Client: The target is a DUF4440 domain-containing protein from the Telluria group.

Target sequence: MKPTLLFYLCGALPLVAQAAPCLPIPELIARDSQYEEAMRVGDPAFLEKHLADDFVWVHNLVSSIDAKADLLARARKPASIPKARTTSEVKAHVLGDTVVLRGLSSVDTWNADGKTWRTNRYQFMRTYVNSGGECRLLSVQTMKVWTSEGGKVGGG

Starting binder: DVDLSADDLRAFLRLFRASRRRFSRRDLRAFARAALGPAEAAAMSDSALYAFFYEQIKAALRSGSGSASGLAESDLSPEEQEGYDEVEDLFY

The predicted pose of the binder on its target:
């Protein structure tokens, strides 16, 4: 029996032992950008589907922890809409069908004059899980990294 | 429709800034009871209270010095401005 034939037989075995990420990584990063926009404009229909039922957000300040219901309630209420929210430097950490995205969120918040803004930047960890056959956001932790000098008010 | 006074909003900002990362649930609840009364404060979750105070501050800043409930940005001390920036971080 030739060694080449054994390689072909081994190569025909299914690769079912490996769980795939709950979404392909490029698609998940695109979905995460949609989450960023949904948080900016307040899109409760997107958030209802995107967030796991047991979602938790541990904020930059220790006294504030949000559940799914808190994000949905905020999305339904009139609120000031930031000028922009964007992500950058996004990296994926994969274990089976679970993905942790880490990166930077930059938020441009309007100053009271309505003409100038300030930029705050947060490092994030976002954990995506397979929940009910969907890739859902289970947890977020953010840490404020710095304030850009682009804003006049509150810029350090 | 309950609007907090500019003085109440400034007091919140100063308290939040002075507490730094130690602003506790107890501090939030004590301030909320004083500003809203016990019944209204008890009816709101911690997250709802933070959102309420943040939206009140934003509304007051948009109204400016031309309103009795308005909060002129130029009248905020540096400490009060830093408190507002830190409250804003709760939502991102």
């Amino acid at each position: 029996m030739k060694p080449t034939l054994l390689f072909y037989l081994c190569g025909a075995l299914p690769l079912v032992a490996q769980a795939a990420p709950c979404l392909p990584i490029p698609e998940l990063i695109a979905r995460d950008s949609q989450y960023e926009e949904a948080m900016r404009v307040g899109d409760p229909a997107f958030l209802e589907k995107h967030l796991a039922d047991d979602f938790v957000w541990v904020h930059n300040l220790v006294s504030s922890i949000d559940a799914k219901a808190d994000l949905l309630a905020r999305a339904r209420k009139p609120a000031s809409i930031p000028k922009a929210r964007t992500t950058s430097e996004v990296k994926a950490h994969v274990l089976g069908d679970t993905v942790v995205l880490r990166g930077l969120s930059s938020v441009d918040t309007w100053n009271a004059d309505g003409k100038t803004w300030r930029t705050n930047r947060y490092q994030f960890m976002r954990t995506y899980v397979n929940s009910g056959g969907e890739c859902r956001l289970l947890s977020v932790q953010t840490m404020k990294v710095w304030t850009s000098e682009g804003g006049k008010v509150g810029g350090g | 429709d309950v609007d907090l006074s500019a003085d109440d909003l400034r007091a919140f900002l100063r308290l939040f800034r002075a507490s730094r990362r130690r602003f506790s649930r107890r501090d939030l609840r004590a301030f909320a009871r004083a500003a809203l009364g016990p019944a209204e404060a008890a009816a709101m979750s911690d997250s709802a209270l933070y959102a309420f105070f943040y939206e009140q501050i934003k509304a007051a800043l948009r109204s400016g010095s031309g309103s009795a409930s308005g909060l002129a940005e130029s009248d905020l001390s540096p400490e009060e401005q830093e408190g507002y920036d830190e409250v804003e971080d709760l939502f991102y």

Consultant: Every structure and outcome here is a computed prediction, untested by experiment.

Client: Does the F16M, F23M, L90I variant hold the target more tightly?

Consultant: Seemingly not; its predicted grip loosens. In the starting binder, Phe16 and Leu90 rest against target Leu61, while the backbones of Phe23 and Leu90 hydrogen-bond to target Ser63 and His59, respectively. The variant cannot be placed reliably, so its new contacts are unknown.

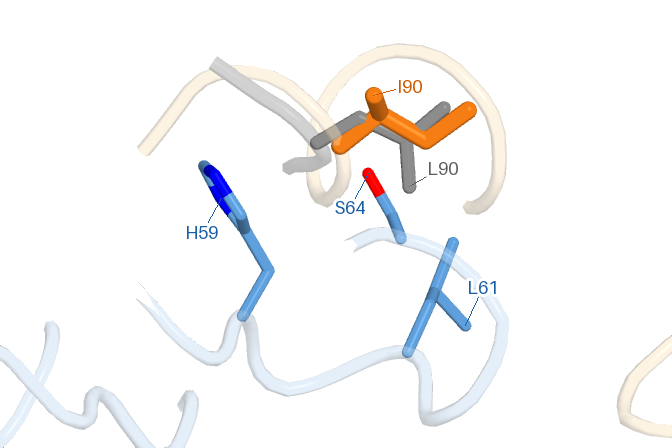
L90I near target His59, Leu61 and Ser64, with the old side chain gray, the new one orange and target residues blue. These views use one predicted model apiece and draw its polar contacts as dashes; the description keeps to bonds found in a majority of the models.

Client: If built, would the E88W, D89S, F91W variant beat the running best?

Consultant: Probably not; it is predicted to fall far short. In the binder's last helix, Glu88 and Asp89 form salt bridges with target Arg118 and Lys144, and Phe91 lies against target Arg74. Removing both acids plausibly hurts, but the new pose is too uncertain to tell.

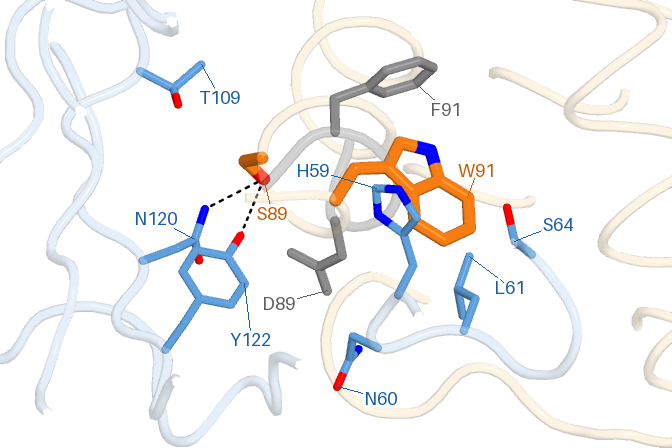
D89S and F91W amid target residues including His59, Asn120 and Tyr122.

Client: Any binding penalty from R62D, E73N and E86W?

Consultant: Yes, a predicted penalty. Binder Arg62 hydrogen-bonds to target Ser80, while binder Glu73 and Glu86 only graze target Ala112 and Leu61. No dependable pose emerges, leaving the cause open.

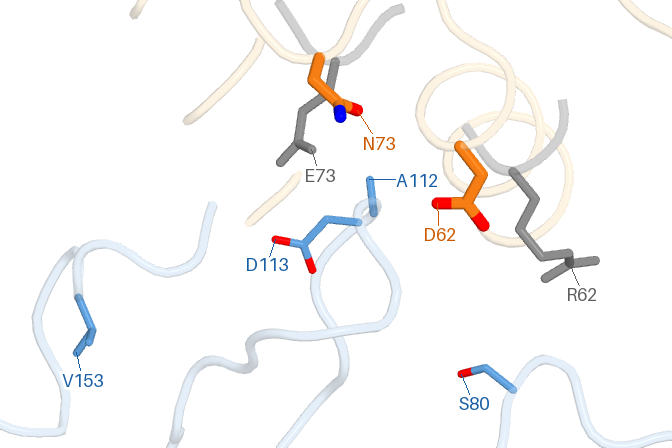
R62D and E73N near target Ser80, Ala112 and Asp113.

Client: Do E55K, E73R and F91I leave affinity intact?

Consultant: No, predicted affinity drops. Two binder acids turn positive, including Glu55 beside target Ala79, and Phe91 gives up the ring that meets target Arg74. Again the placement is uncertain, and the starting design remains the running best.

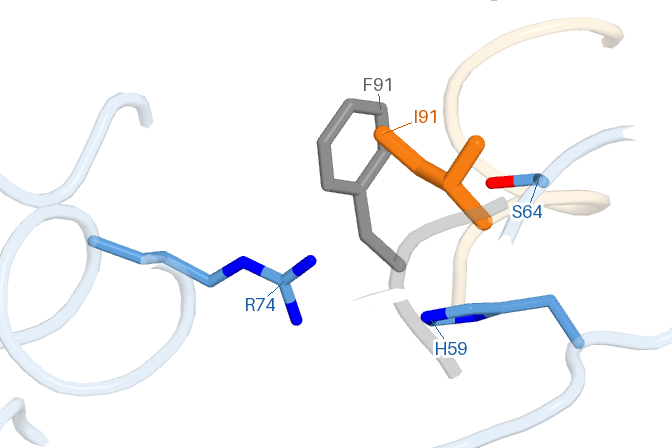
F91I near target His59, Ser64 and Arg74.

Client: Does the F23G, S24D variant grip more tightly?

Consultant: Seemingly yes, by prediction, so both mutations carry forward. The binder's backbone bond from position 23 to target Ser63 disappears, and neither new loop residue keeps a lasting contact. Elsewhere, binder Arg20 and Leu90 settle against target Leu61 and His59, while binder Lys58 stops resting on target Ser80. Glycine's flexibility may let the binder reseat itself.

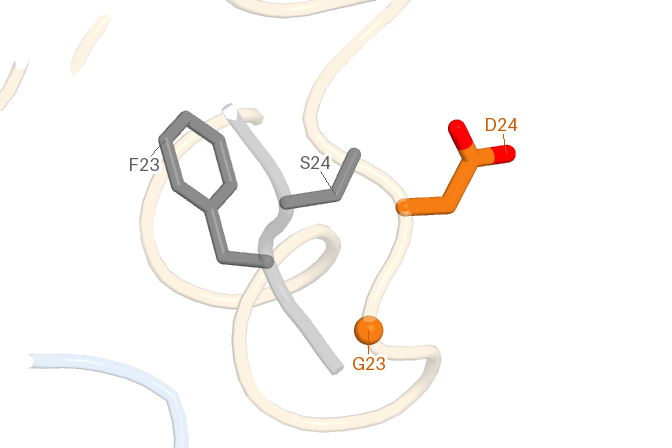
F23G and S24D, with the earlier binder overlaid on the variant's pose and no target residue near enough to draw.

Client: Would a variant with R20V, R62K and F91Q outdo the running best?

Consultant: Most likely yes; it is predicted to bind better and takes over. Binder Val20 meets target Leu61 as arginine did, a natural hydrophobic pairing, and Lys62 stays peripheral, near target Ala112. Binder Gln91 trades ring contact with target Arg74 for a backbone hydrogen bond, and binder Ser45 gains a bond to target Asp70. The credit cannot be divided.

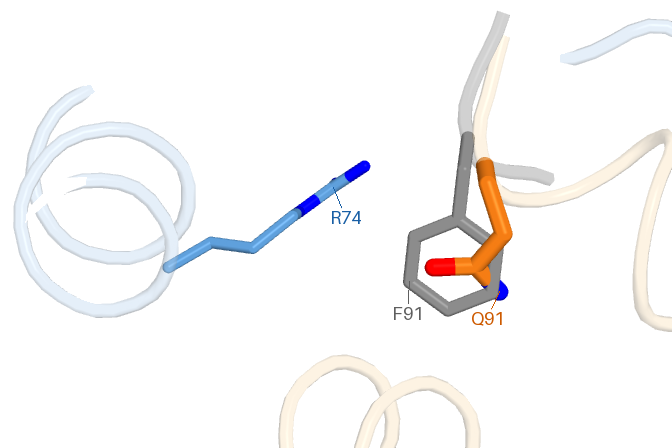
F91Q beside target Arg74.

Client: Any penalty from L61V, K62M and D89G?

Consultant: Yes, binding is predicted to suffer. The pose shifts, with binder Val61 against target Ala112 and Met62 brushing that area. Binder Gly89 bonds to target Tyr122 through its backbone, but loses aspartate's salt bridge to target Lys144. That missing charge is a plausible cause, though binder contacts with target Asp70 and Ser80 also go.

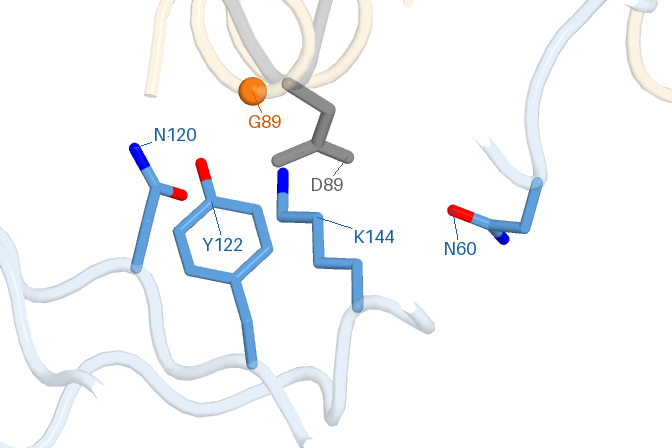
D89G near target Asn60, Asn120, Tyr122 and Lys144.

Client: Does affinity survive R25D, S47R and E55Q?

Consultant: No, predicted affinity drops sharply. Binder Arg47 gains salt bridges with target Asp66 and Asp70, where serine bonded to Asp66. But binder Asp25 loses arginine's bond to the target's Ser63 backbone, Gln55 loses glutamate's bonds to target Ser80, and Ser45 releases target Asp70. New charge pairs apparently cannot repay those losses.

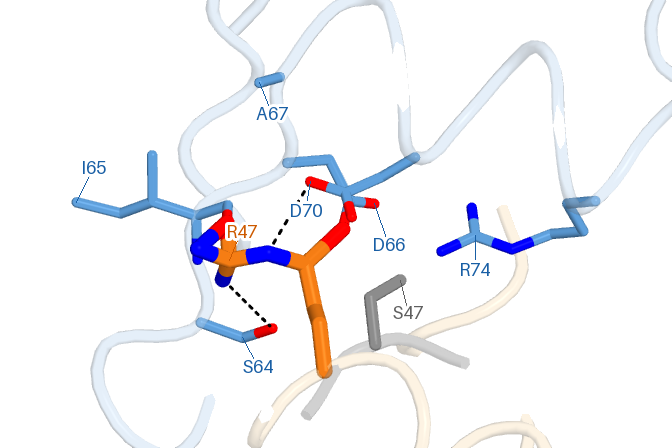
S47R near target Ile65, Asp66, Asp70 and Arg74.

Client: Does the E55L, K58Y, L90Q variant hold on more tightly?

Consultant: Seemingly not; the modelled grip loosens. Binder Leu55 and Tyr58 touch target Ala79 and Ser80, without their predecessors' hydrogen bonds to Ser80. Binder Gln90 keeps the backbone bond to target His59 but moves from target His59 and Leu61 toward Ser63 and Ser64. A polar side chain may suit this spot less than leucine.

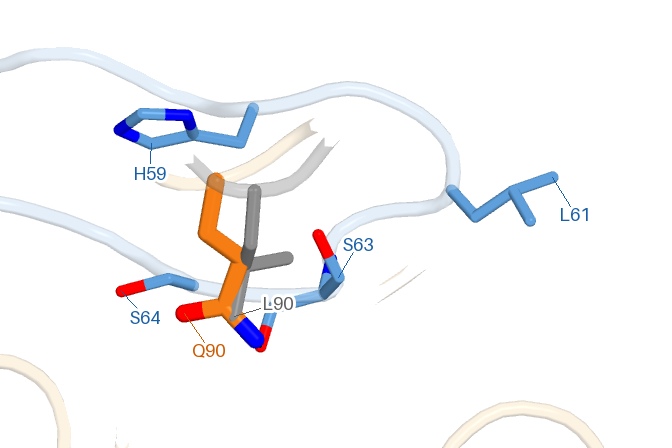
L90Q among target His59, Leu61, Ser63 and Ser64.

Client: If built, would the K58I, Y92F variant beat the running best?

Consultant: Probably not; they are predicted to be about even, so neither mutation is kept. Binder Ile58 exchanges a hydrogen bond with target Ser80 for contact with target Ala79. Binder Phe92 sits against target Pro82, Val107 and Tyr122 as tyrosine did, adding a backbone bond to target Arg85. The ring seems to matter more than the hydroxyl.

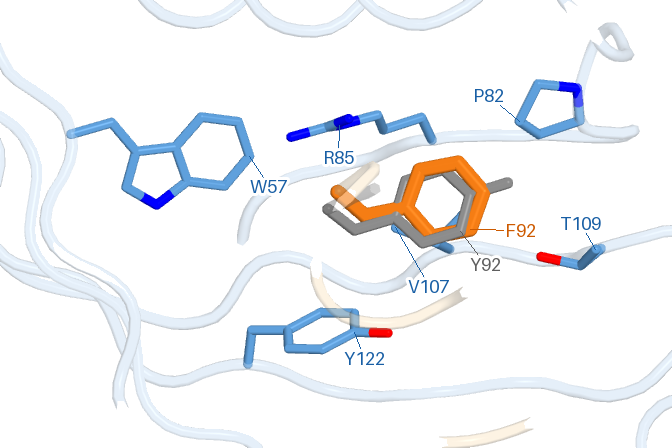
Y92F among target Trp57, Pro82, Arg85, Val107 and Tyr122.

Client: Any cost to F16L, S47P and K58S?

Consultant: None predicted, and no bonus either, so the running best stands. Binder position 16 makes no lasting contact before or after. Binder Pro47 nestles against target Asp66 and Asp70 without serine's hydrogen bond, and binder positions 55 and 58 both let go of target Ser80. Those bonds look dispensable, which weakens them as explanations for the earlier losses.

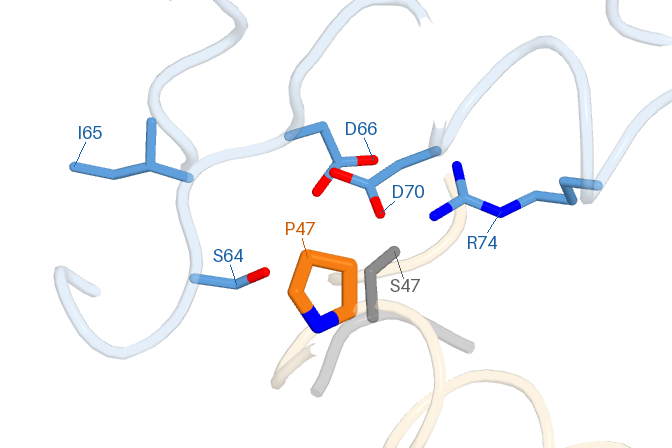
S47P near target Ser64, Asp66 and Asp70.

Client: Do S45T, A51D and Y92F leave affinity intact?

Consultant: Predicted affinity actually increases, and all three are kept. Binder Thr45 preserves the hydrogen bond to target Asp70. Binder Asp51 forms a salt bridge with target Arg74, where alanine made no stable contact. Binder Phe92 again bonds to target Arg85 and now also reaches target Thr109. Since Y92F was in an even variant before, the new bridge is a tempting explanation, though it is not isolated.

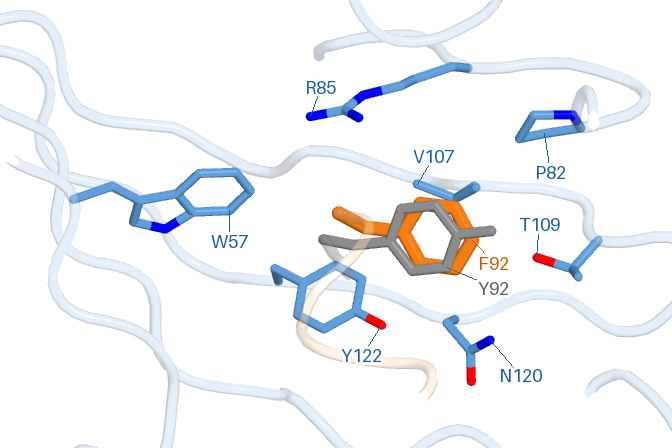
Y92F surrounded by target Pro82, Arg85, Val107, Thr109 and Tyr122.

Client: Does the A35L, Y50F, E55A variant grip more tightly?

Consultant: Seemingly yes; the prediction improves, making it the running best. Binder position 35 stays off the interface, and Phe50 lies against target Ser64 as tyrosine did. Binder Ala55 only skims target Ala79, giving up a salt bridge that glutamate had formed with target Lys77. These contacts don't explain the gain.

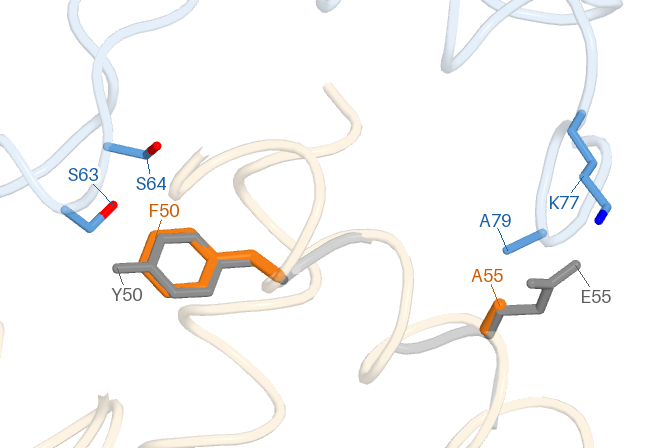
Y50F and E55A near target Ser63, Ser64, Lys77 and Ala79.

Client: Would a variant with F50L, D51E and L90Y bind better than the running best?

Consultant: Probably not; it is expected to fall far short. Binder Leu50 loses the ring's contact with target Ser64, while Glu51 keeps the bridge to target Arg74. Binder Tyr90 reaches target Asp66 with a hydrogen bond but loses leucine's backbone bond to Arg74, and binder Phe92 loses its bond to target Arg85. The bulkier tyrosine may displace the binder's tail.

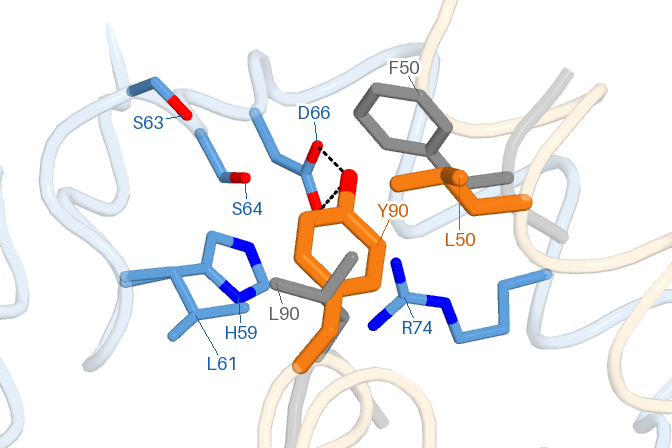
L90Y and F50L near target His59, Leu61, Ser64, Asp66 and Arg74.

Client: Any binding penalty from L61A and D89E?

Consultant: Yes, a predicted penalty. Binder Ala61 loses leucine's faint touch on target Ala112. Binder Glu89 keeps the salt bridge to target Lys144 but hydrogen-bonds to target Asn60 instead of Tyr122, and binder Val20 and Phe50 lose their contacts. Charge alone may be insufficient: aspartate's shorter reach seems to fit better.

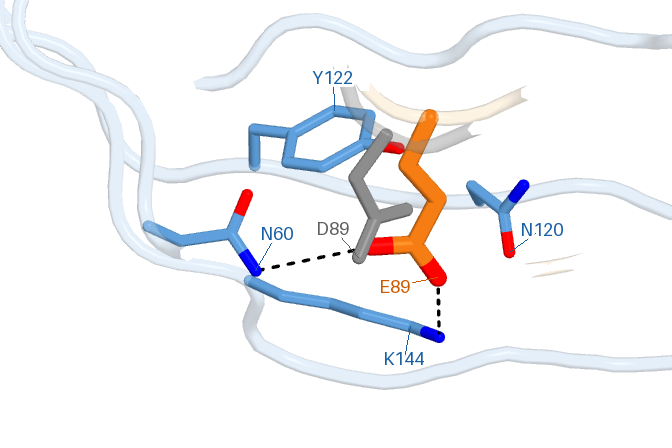
D89E near target Asn60, Asn120, Tyr122 and Lys144.

Client: Which design is best overall?

Consultant: The variant that added A35L, Y50F and E55A. It also carries R20V, F23G, S24D, S45T, A51D, R62K, F91Q and Y92F, and is predicted to bind far better than the start, with a confidently modelled interface.

Final binder: DVDLSADDLRAFLRLFRASVRRGDRRDLRAFARALLGPAEAAAMTDSALFDFFYAQIKAALKSGSGSASGLAESDLSPEEQEGYDEVEDLQF

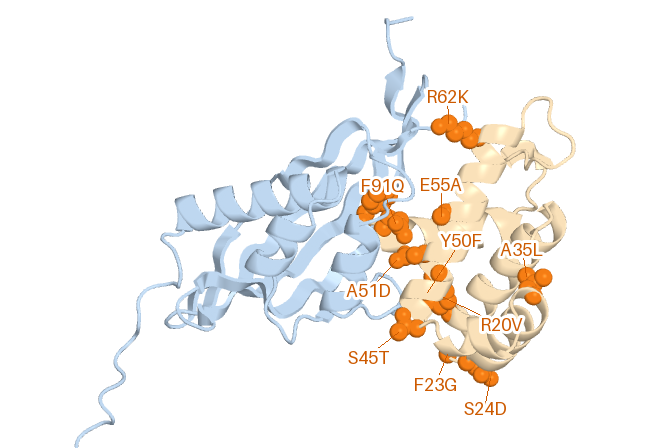
The whole final complex, target pale blue and binder pale orange, with side chains that differ from the start as orange spheres.

Client: What does this target want from a binder?

Consultant: The predictions favor acids facing its positive residues: binder Asp51 at target Arg74, Glu88 at Arg118, and Asp89 at Lys144 and Tyr122. They favor an aromatic ring at binder position 92 against target Pro82, Val107, Thr109 and Tyr122.

Along the target's loop from His59 to Ser64, they favor the binder's hydrophobic Val20, Phe50 and Leu90, with Arg25 bonding to the target's backbone. Small side chains suit binder positions 45 and 47, facing target Asp66 and Asp70, while bonds to target Ser80 appear optional.

Mutations were always combined, so the cautions are tentative, but the predictions disfavor replacing binder Asp89 or Leu90, shrinking the ring at 50, or pairing an acid at 25 with arginine at 47.